Target, a CENP-V/GFA domain-containing protein from Chaetothyriales: MSAESPISPTGSKPKSQVYEGGCHCGAVKYTVKISPPIEEGPVTSCNCSICHINGYLMVYPLDSNITWQSGFDGMTKYSFGQKRVMHSFCPKCGTAIGCKSGDPNFFADNRAINVRTLQGVDLDKLKLRKVNGRAS

Starting nanobody, numbered sequentially along the chain: QVQLQESGGGLVQAGGSLRLSCAASAALDSFLIMGWYRQAPGKERAAAAAALFDGQTSAADSVKGRFTISRDNAKNTVYLQMNSLKPEDTAVYYCAAVVHFARGHIYWGQGTQVTVSS

Here is the predicted structure of the unmutated complex.
């Protein structure tokens, strides 16, 4: 076993799948490689106020697995509390795309993507990892 | 509340090894991230090594190949195996846990001192 993965998934290396995503009006468009495919792996559903209000269902790909085809630089940004995490929205239609850490010491290589913004995902088949964020 | 209790710190000679433990008050699969941060004298607290719930791991360049994260789910405990220790690894080591990402909150342990003498 590799010294870098003693907390490893069991079984074989999962496959990946590329998804197209974006906002409702089309101003923000991206593709993202997700491993394992979204319906096979857990999707995080947190009950804290920001996740509830924005309708977040989250996966956490590496930022390098996301290709922004349009609209990345123009997204509206929002942060609160310690301002460690920046939330991004389409500036035209308000679609909540996801969020990204601005702290190099906090999950900095990944981006949280709202699964609701992806095409071809059956939300009724998702395996939810439910999180009690309201308690924190 | 998530509570984290570190143990296993101490004084060790350069080139030696040490194993830190962090017992959590909740099941490990309830965390998005568990990991270890360290704060050397006069420096800011920085990530040393971390593991995500899906098995991905990361480590600072300065500790890659020397530090290994592992866990025992039955004991709700995460370990940091530190090998080939150097005086520059001297720091207070903090266990850290993240339950959810969107608020950016980190739960911290109290810290355990690691001192590496030359």
């Amino acid at each position: 076993m590799s010294a870098e993965s003693p907390i490893s998934p069991t079984g074989s290396k999962p496959k990946s799948q590329v998804y197209e995503g974006g906002c409702h009006c089309g101003a923000v468009k991206y593709t993202v490689k997700i491993s394992p495919p979204i319906e096979e792996g857990p999707v995080t559903s947190c009950n804290c106020s920001i996740c509830h209000i924005n309708g977040y269902l989250m996966v956490y790909p590496l930022d390098s697995n996301i290709t922004w085809q349009s609209g990345f630089d123009g997204m509206t940004k929002y942060s609160f509390g310690q301002k460690r995490v920046m939330h991004s929205f389409c500036p035209k239609c308000g679609t909540a795309i996801g969020c990204k850490s601005g702290d190099p010491n906090f999950f900095a290589d990944n981006r949280a993507i709202n699964v609701r913004t992806l095409q071809g995902v059956d939300l009724d088949k998702l395996k939810l990892r439910k999180v009690n964020g309201r308690a924190s | 509340q998530v509570q984290l209790q570190e143990s296993g710190g101490g004084l060790v000679q350069a080139g030696g090894s040490l194993r830190l433990s962090c017992a959590a008050s909740a099941a490990l699969d309830s965390f998005l991230i568990m990991g270890w941060y360290r704060q050397a004298p006069g420096k800011e607290r920085a990530a040393a090594a971390a593991a995500l719930f899906d098995g991905q791991t990361s480590a600072a360049d300065s500790v890659k190949g020397r530090f290994t994260i592992s866990r025992d789910n039955a004991k709700n405990t995460v370990y940091l195996q530190m090998n080939s220790l150097k005086p520059e690894d001297t720091a207070v080591y903090y266990c850290a846990a993240v339950v959810h990402f969107a608020r950016g909150h980190i739960y911290w342990g109290q810290g355990t001192q690691v001192t590496v003498s030359s």

In the starting model, CDR3 lay across the target's C46, C48, Y60, R84 and H87. CDR1 hydrogen-bonded to target R129, while CDR2 and the framework met the target's N-terminus and its N105–F107 loop. All structures and binding outcomes here are computational estimates, and none was measured.

## Round 1: H100->D

In CDR3, H100 packed against target C46, C48 and G133 and hydrogen-bonded to S136. Aspartate was predicted to improve binding and entered the parent sequence. It kept only the C46 contact, so relief of crowding may have outweighed the lost interactions.

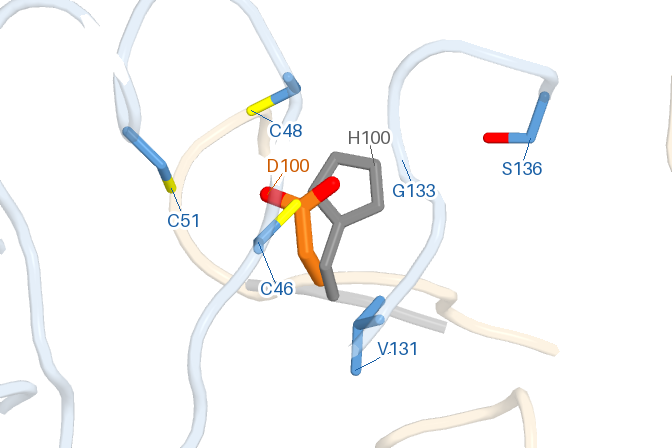
H100->D near target C46, C48, G133 and S136, with the old side chain gray, the new one orange and target residues blue. In every panel, a dashed line is a polar contact in that particular model; the text counts only contacts that most of the models share.

## Round 2: D100->N

D100 touched just target C46. Its amide counterpart left predicted binding essentially unchanged, and the parent stood. Asparagine made the same contact, suggesting that size mattered more than charge.

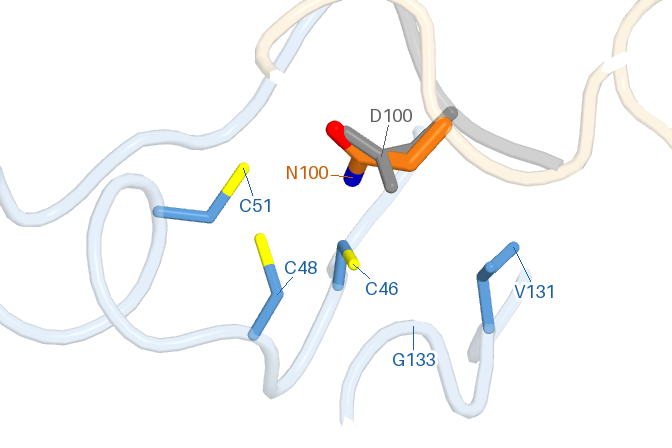
D100->N beside target C46, C48 and C51.

## Round 3: G104->S

The backbone of CDR3's G104 hydrogen-bonded to target R84. Serine was computed to be unfavorable. It packed against R84 and V85, but that bond disappeared, as did those from framework Y37 and A47 to target N105. A small polar group apparently offered too little in return.

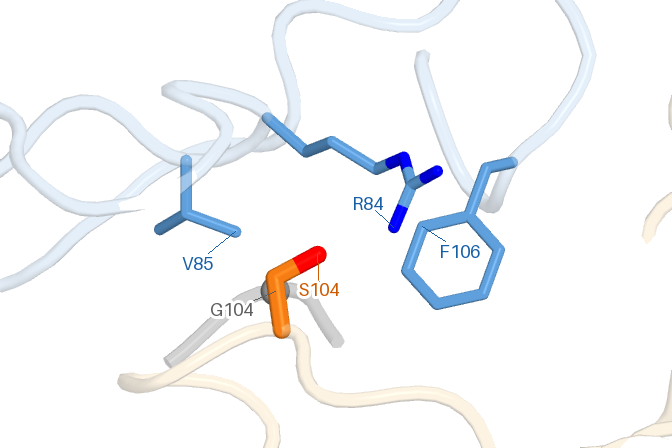
G104->S with target R84, V85 and F106.

## Round 4: A102->M

A102, in CDR3, rested on target Y56 and made a backbone hydrogen bond to H87. Methionine was predicted to impair binding. It reached additional target residues, including C48, I50, C51 and C99, but lost the H87 bond, probably because its bulk displaced the loop.

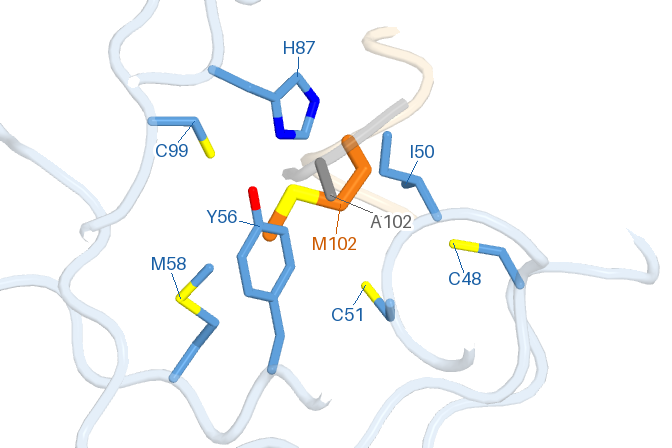
A102->M among target C48, I50, C51, Y56 and H87.

## Round 5: R103->S

CDR3's R103 lay against target C48 and F80 and hydrogen-bonded to G133 and S136. Shortening it to serine was computed to be neutral, leaving the parent in place. Serine only grazed F80, so the arginine's contacts seemed dispensable.

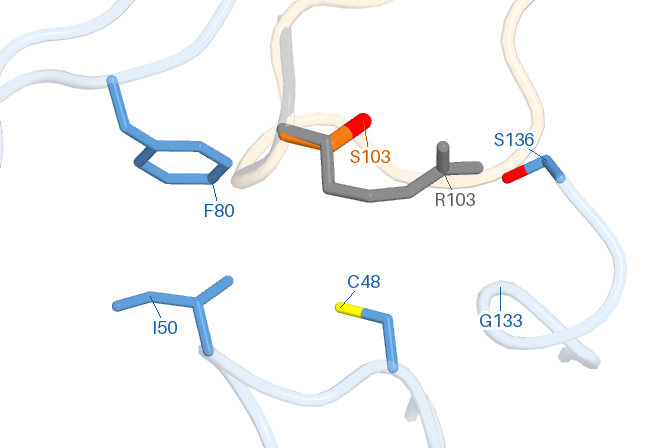
R103->S near target C48, F80, G133 and S136.

## Round 6: D100->Y

D100 again started with only its contact to target C46. Tyrosine was predicted to impair binding severely. The ring added contacts with target V131, G133 and S136, while binder R103 lost its bond to G133. As with histidine, a ring was probably too bulky here.

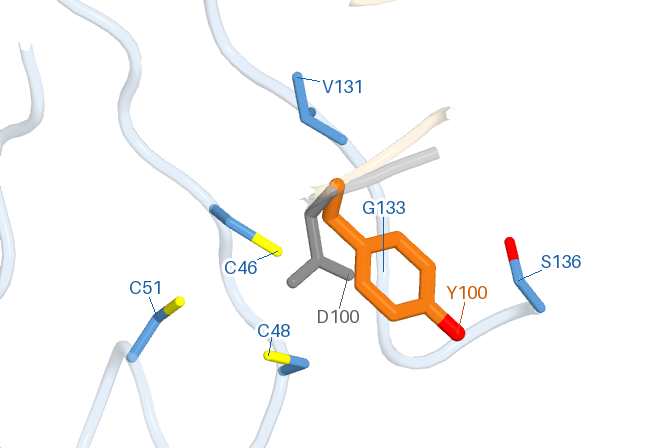
D100->Y with target C46, V131, G133 and S136.

## Round 7: A102->M/G104->R

A102 touched target Y56, and the backbones of A102 and G104 bonded to target H87 and R84, respectively. The pair was computed to be strongly unfavorable. Both bonds vanished, along with the framework's bonds to target N105, and R104 scarcely reached R84. Since methionine alone had cost less, arginine likely added harm, perhaps through repulsion from R84.

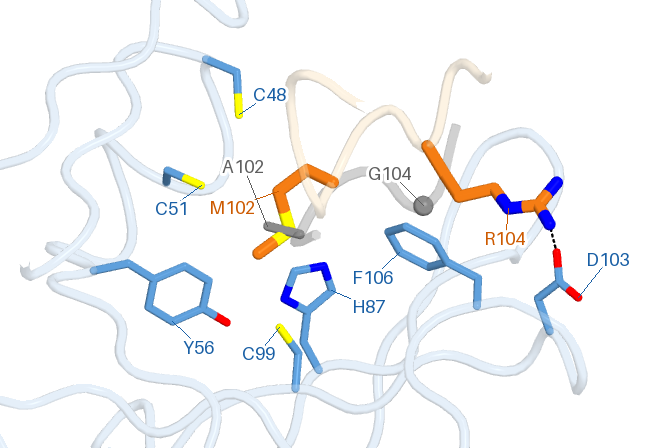
A102->M/G104->R amid target C51, Y56, H87, D103 and F106.

## Round 8: G104->L

G104 offered target R84 a backbone hydrogen bond but no side chain. Leucine was predicted to improve binding and was carried forward. It traded that bond for packing on target R84, V85 and F106, and framework Y37 and W108 also gained contact with F106. Although binder F101 lost touch with V85 and F106, leucine plausibly completed a hydrophobic cluster.

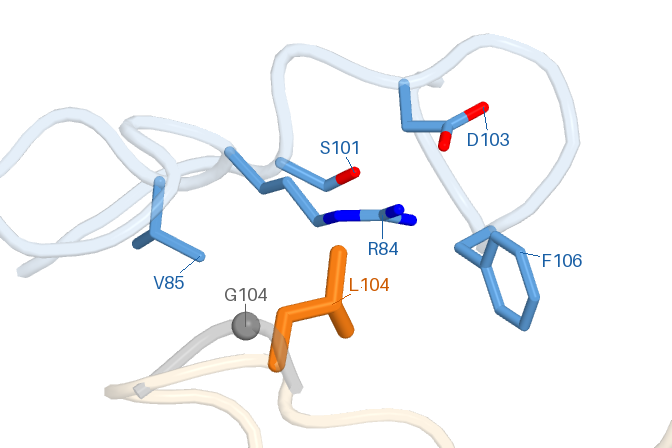
G104->L beside target R84, V85 and F106.

## Round 9: L32->F/L52->V

L32 in CDR1 packed on target Y60, and L52 in CDR2 on target F107. Together the mutations were computed to be unfavorable. Both contacts persisted and F32 also reached F107, but the nanobody shifted, losing backbone bonds from D29 to target R129 and from A47 to target N105. Neither mutation could be blamed individually.

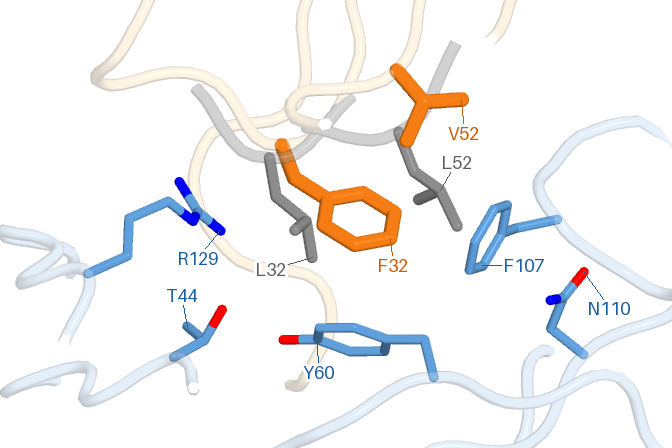
L32->F/L52->V near target Y60, F107 and R129.

## Round 10: L104->H

L104 sat against target R84, V85 and F106. With histidine, predicted binding was greatly impaired. It retained those neighbors and added target D103, but binder I106 lost its packing on R84 and F106. A rigid, polar ring probably suited this greasy patch poorly.

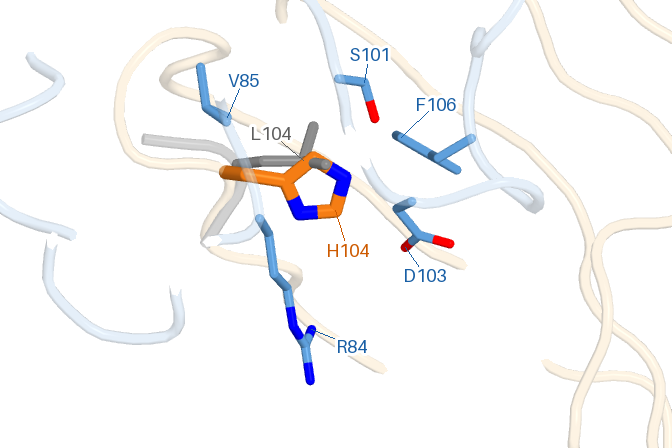
L104->H with target R84, V85, D103 and F106.

## Round 11: F101->L

CDR3's F101 occupied a pocket lined by target Y60, C99, K100, S101 and A112. Leucine was predicted to impair binding. Only the Y60 contact survived, suggesting that the pocket needed an aromatic ring's reach.

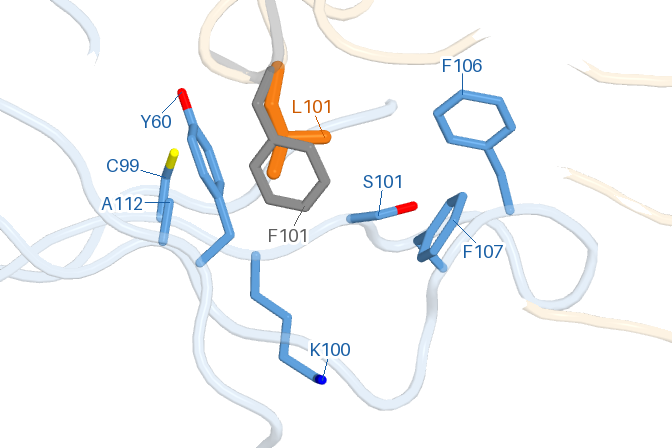
F101->L among target Y60, C99, K100, S101 and A112.

## Round 12: F101->Y/A102->P

F101 filled that same pocket, with A102 alongside on target Y56 and H87. The combination made no appreciable difference to predicted binding and was not adopted. Tyrosine preserved the packing and hydrogen-bonded to the target backbone at S101, F107 and N110. Proline kept alanine's contacts and added target C51 and C99. The extra interactions either mattered little or were offset by a cost.

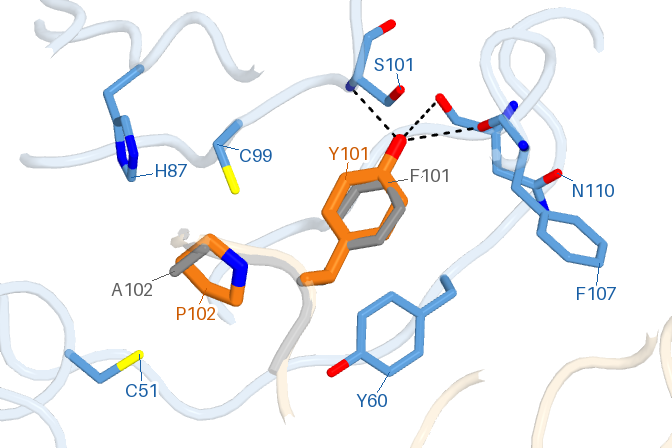
F101->Y/A102->P near target C51, Y60, H87, S101, F107 and N110.

## Round 13: R103->L

R103 still packed on target C48 and F80 and bonded to G133 and S136. Leucine was computed to be about equivalent, so arginine stayed. Only the F80 contact remained, further evidence that this position was tolerant.

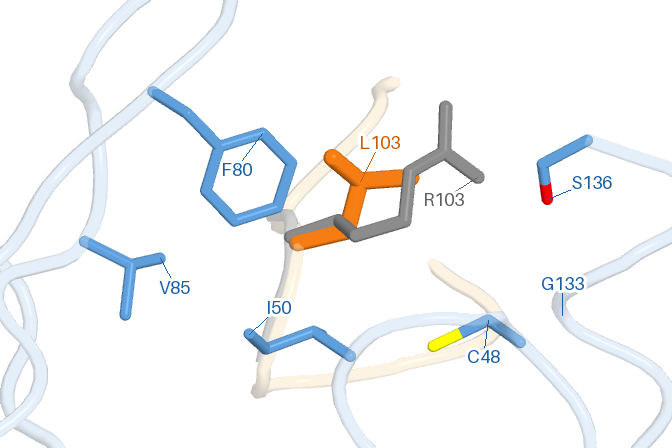
R103->L beside target C48, F80, G133 and S136.

## Round 14: A102->P

A102, on target Y56 and bonded to H87, was now mutated alone. Proline was computed to be highly unfavorable. Its local contacts matched round 12, but framework A47 lost its bond to target N105, and W108 its packing on target F106. The rigid ring may have strained the loop, and the comparison suggests that Y101 had compensated.

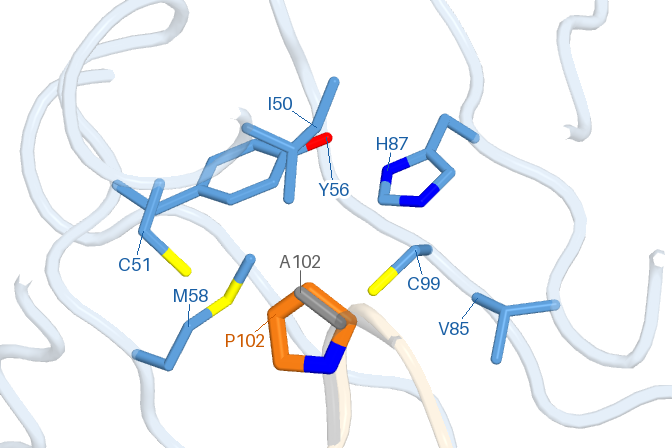
A102->P among target C51, Y56, H87 and C99.

## Round 15: S58->T/V99->I

S58 in CDR2 touched target F107, and V99 in CDR3 touched target V131. This pair was predicted to improve binding and joined the parent sequence. The partners stayed the same. An extra carbon on each side chain may have tightened packing, but the two contributions were not separated.

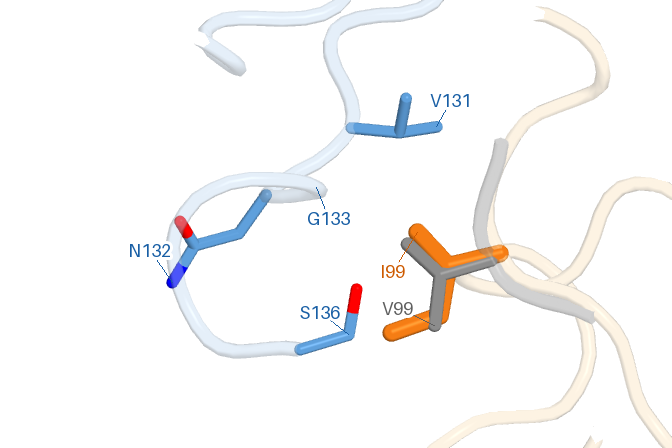
V99->I near target V131, N132, G133 and S136.

## Round 16: T58->V

T58 packed against target F107. Valine, similar in shape, was computed to be unfavorable. It still touched F107, while framework D72 lost its contacts with target S2 and A3. The hydroxyl shared by serine and threonine may have helped, though the local contacts did not show how.

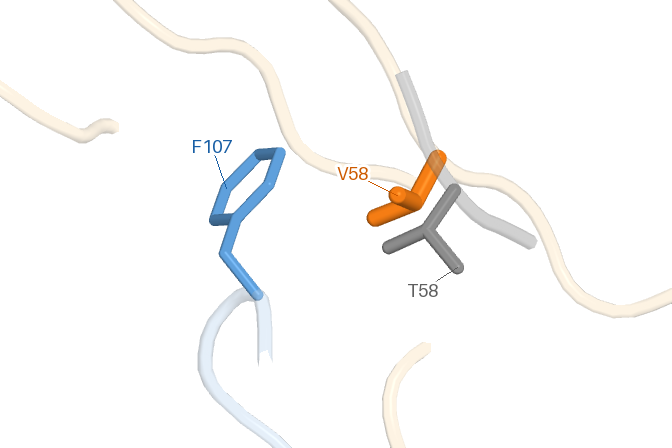
T58->V against target F107.

## What the target wants

The best design carried S58->T/V99->I/H100->D/G104->L and was predicted to bind far better than the start, with a confidently modelled interface: QVQLQESGGGLVQAGGSLRLSCAASAALDSFLIMGWYRQAPGKERAAAAAALFDGQTTAADSVKGRFTISRDNAKNTVYLQMNSLKPEDTAVYYCAAVIDFARLHIYWGQGTQVTVSS

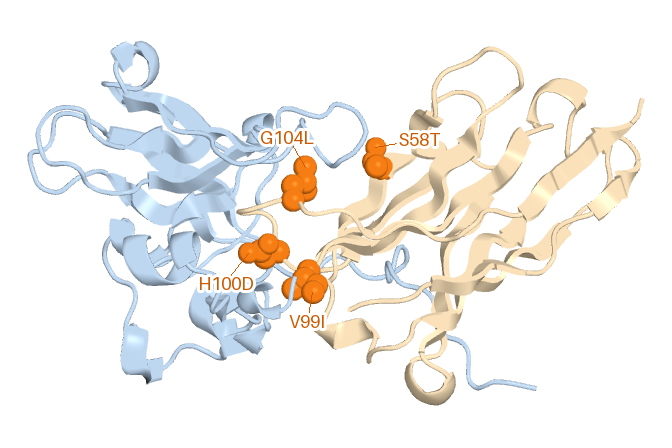
The final complex, with the target pale blue, the binder pale orange and side chains differing from the start as orange spheres.

The predictions favor a closely fitted CDR3: a compact aspartate or asparagine at 100 beside target C46, an aromatic ring at 101 in the pocket by target Y60, alanine at 102 with its backbone bonded to target H87, and leucine at 104 against target R84, V85 and F106. Position 103 tolerated arginine, serine or leucine. T58 on target F107 and I99 on target V131 were favored as a pair.

The predictions also favor preserving the framework's hold on target N105 and F106, which loosened in many unfavorable variants. They argue against rings at 100, leucine at 101, methionine or an uncompensated proline at 102, polar or charged side chains at 104, valine at 58, and L32->F/L52->V together. Around this site, side-chain fit appeared to matter more than extra contacts.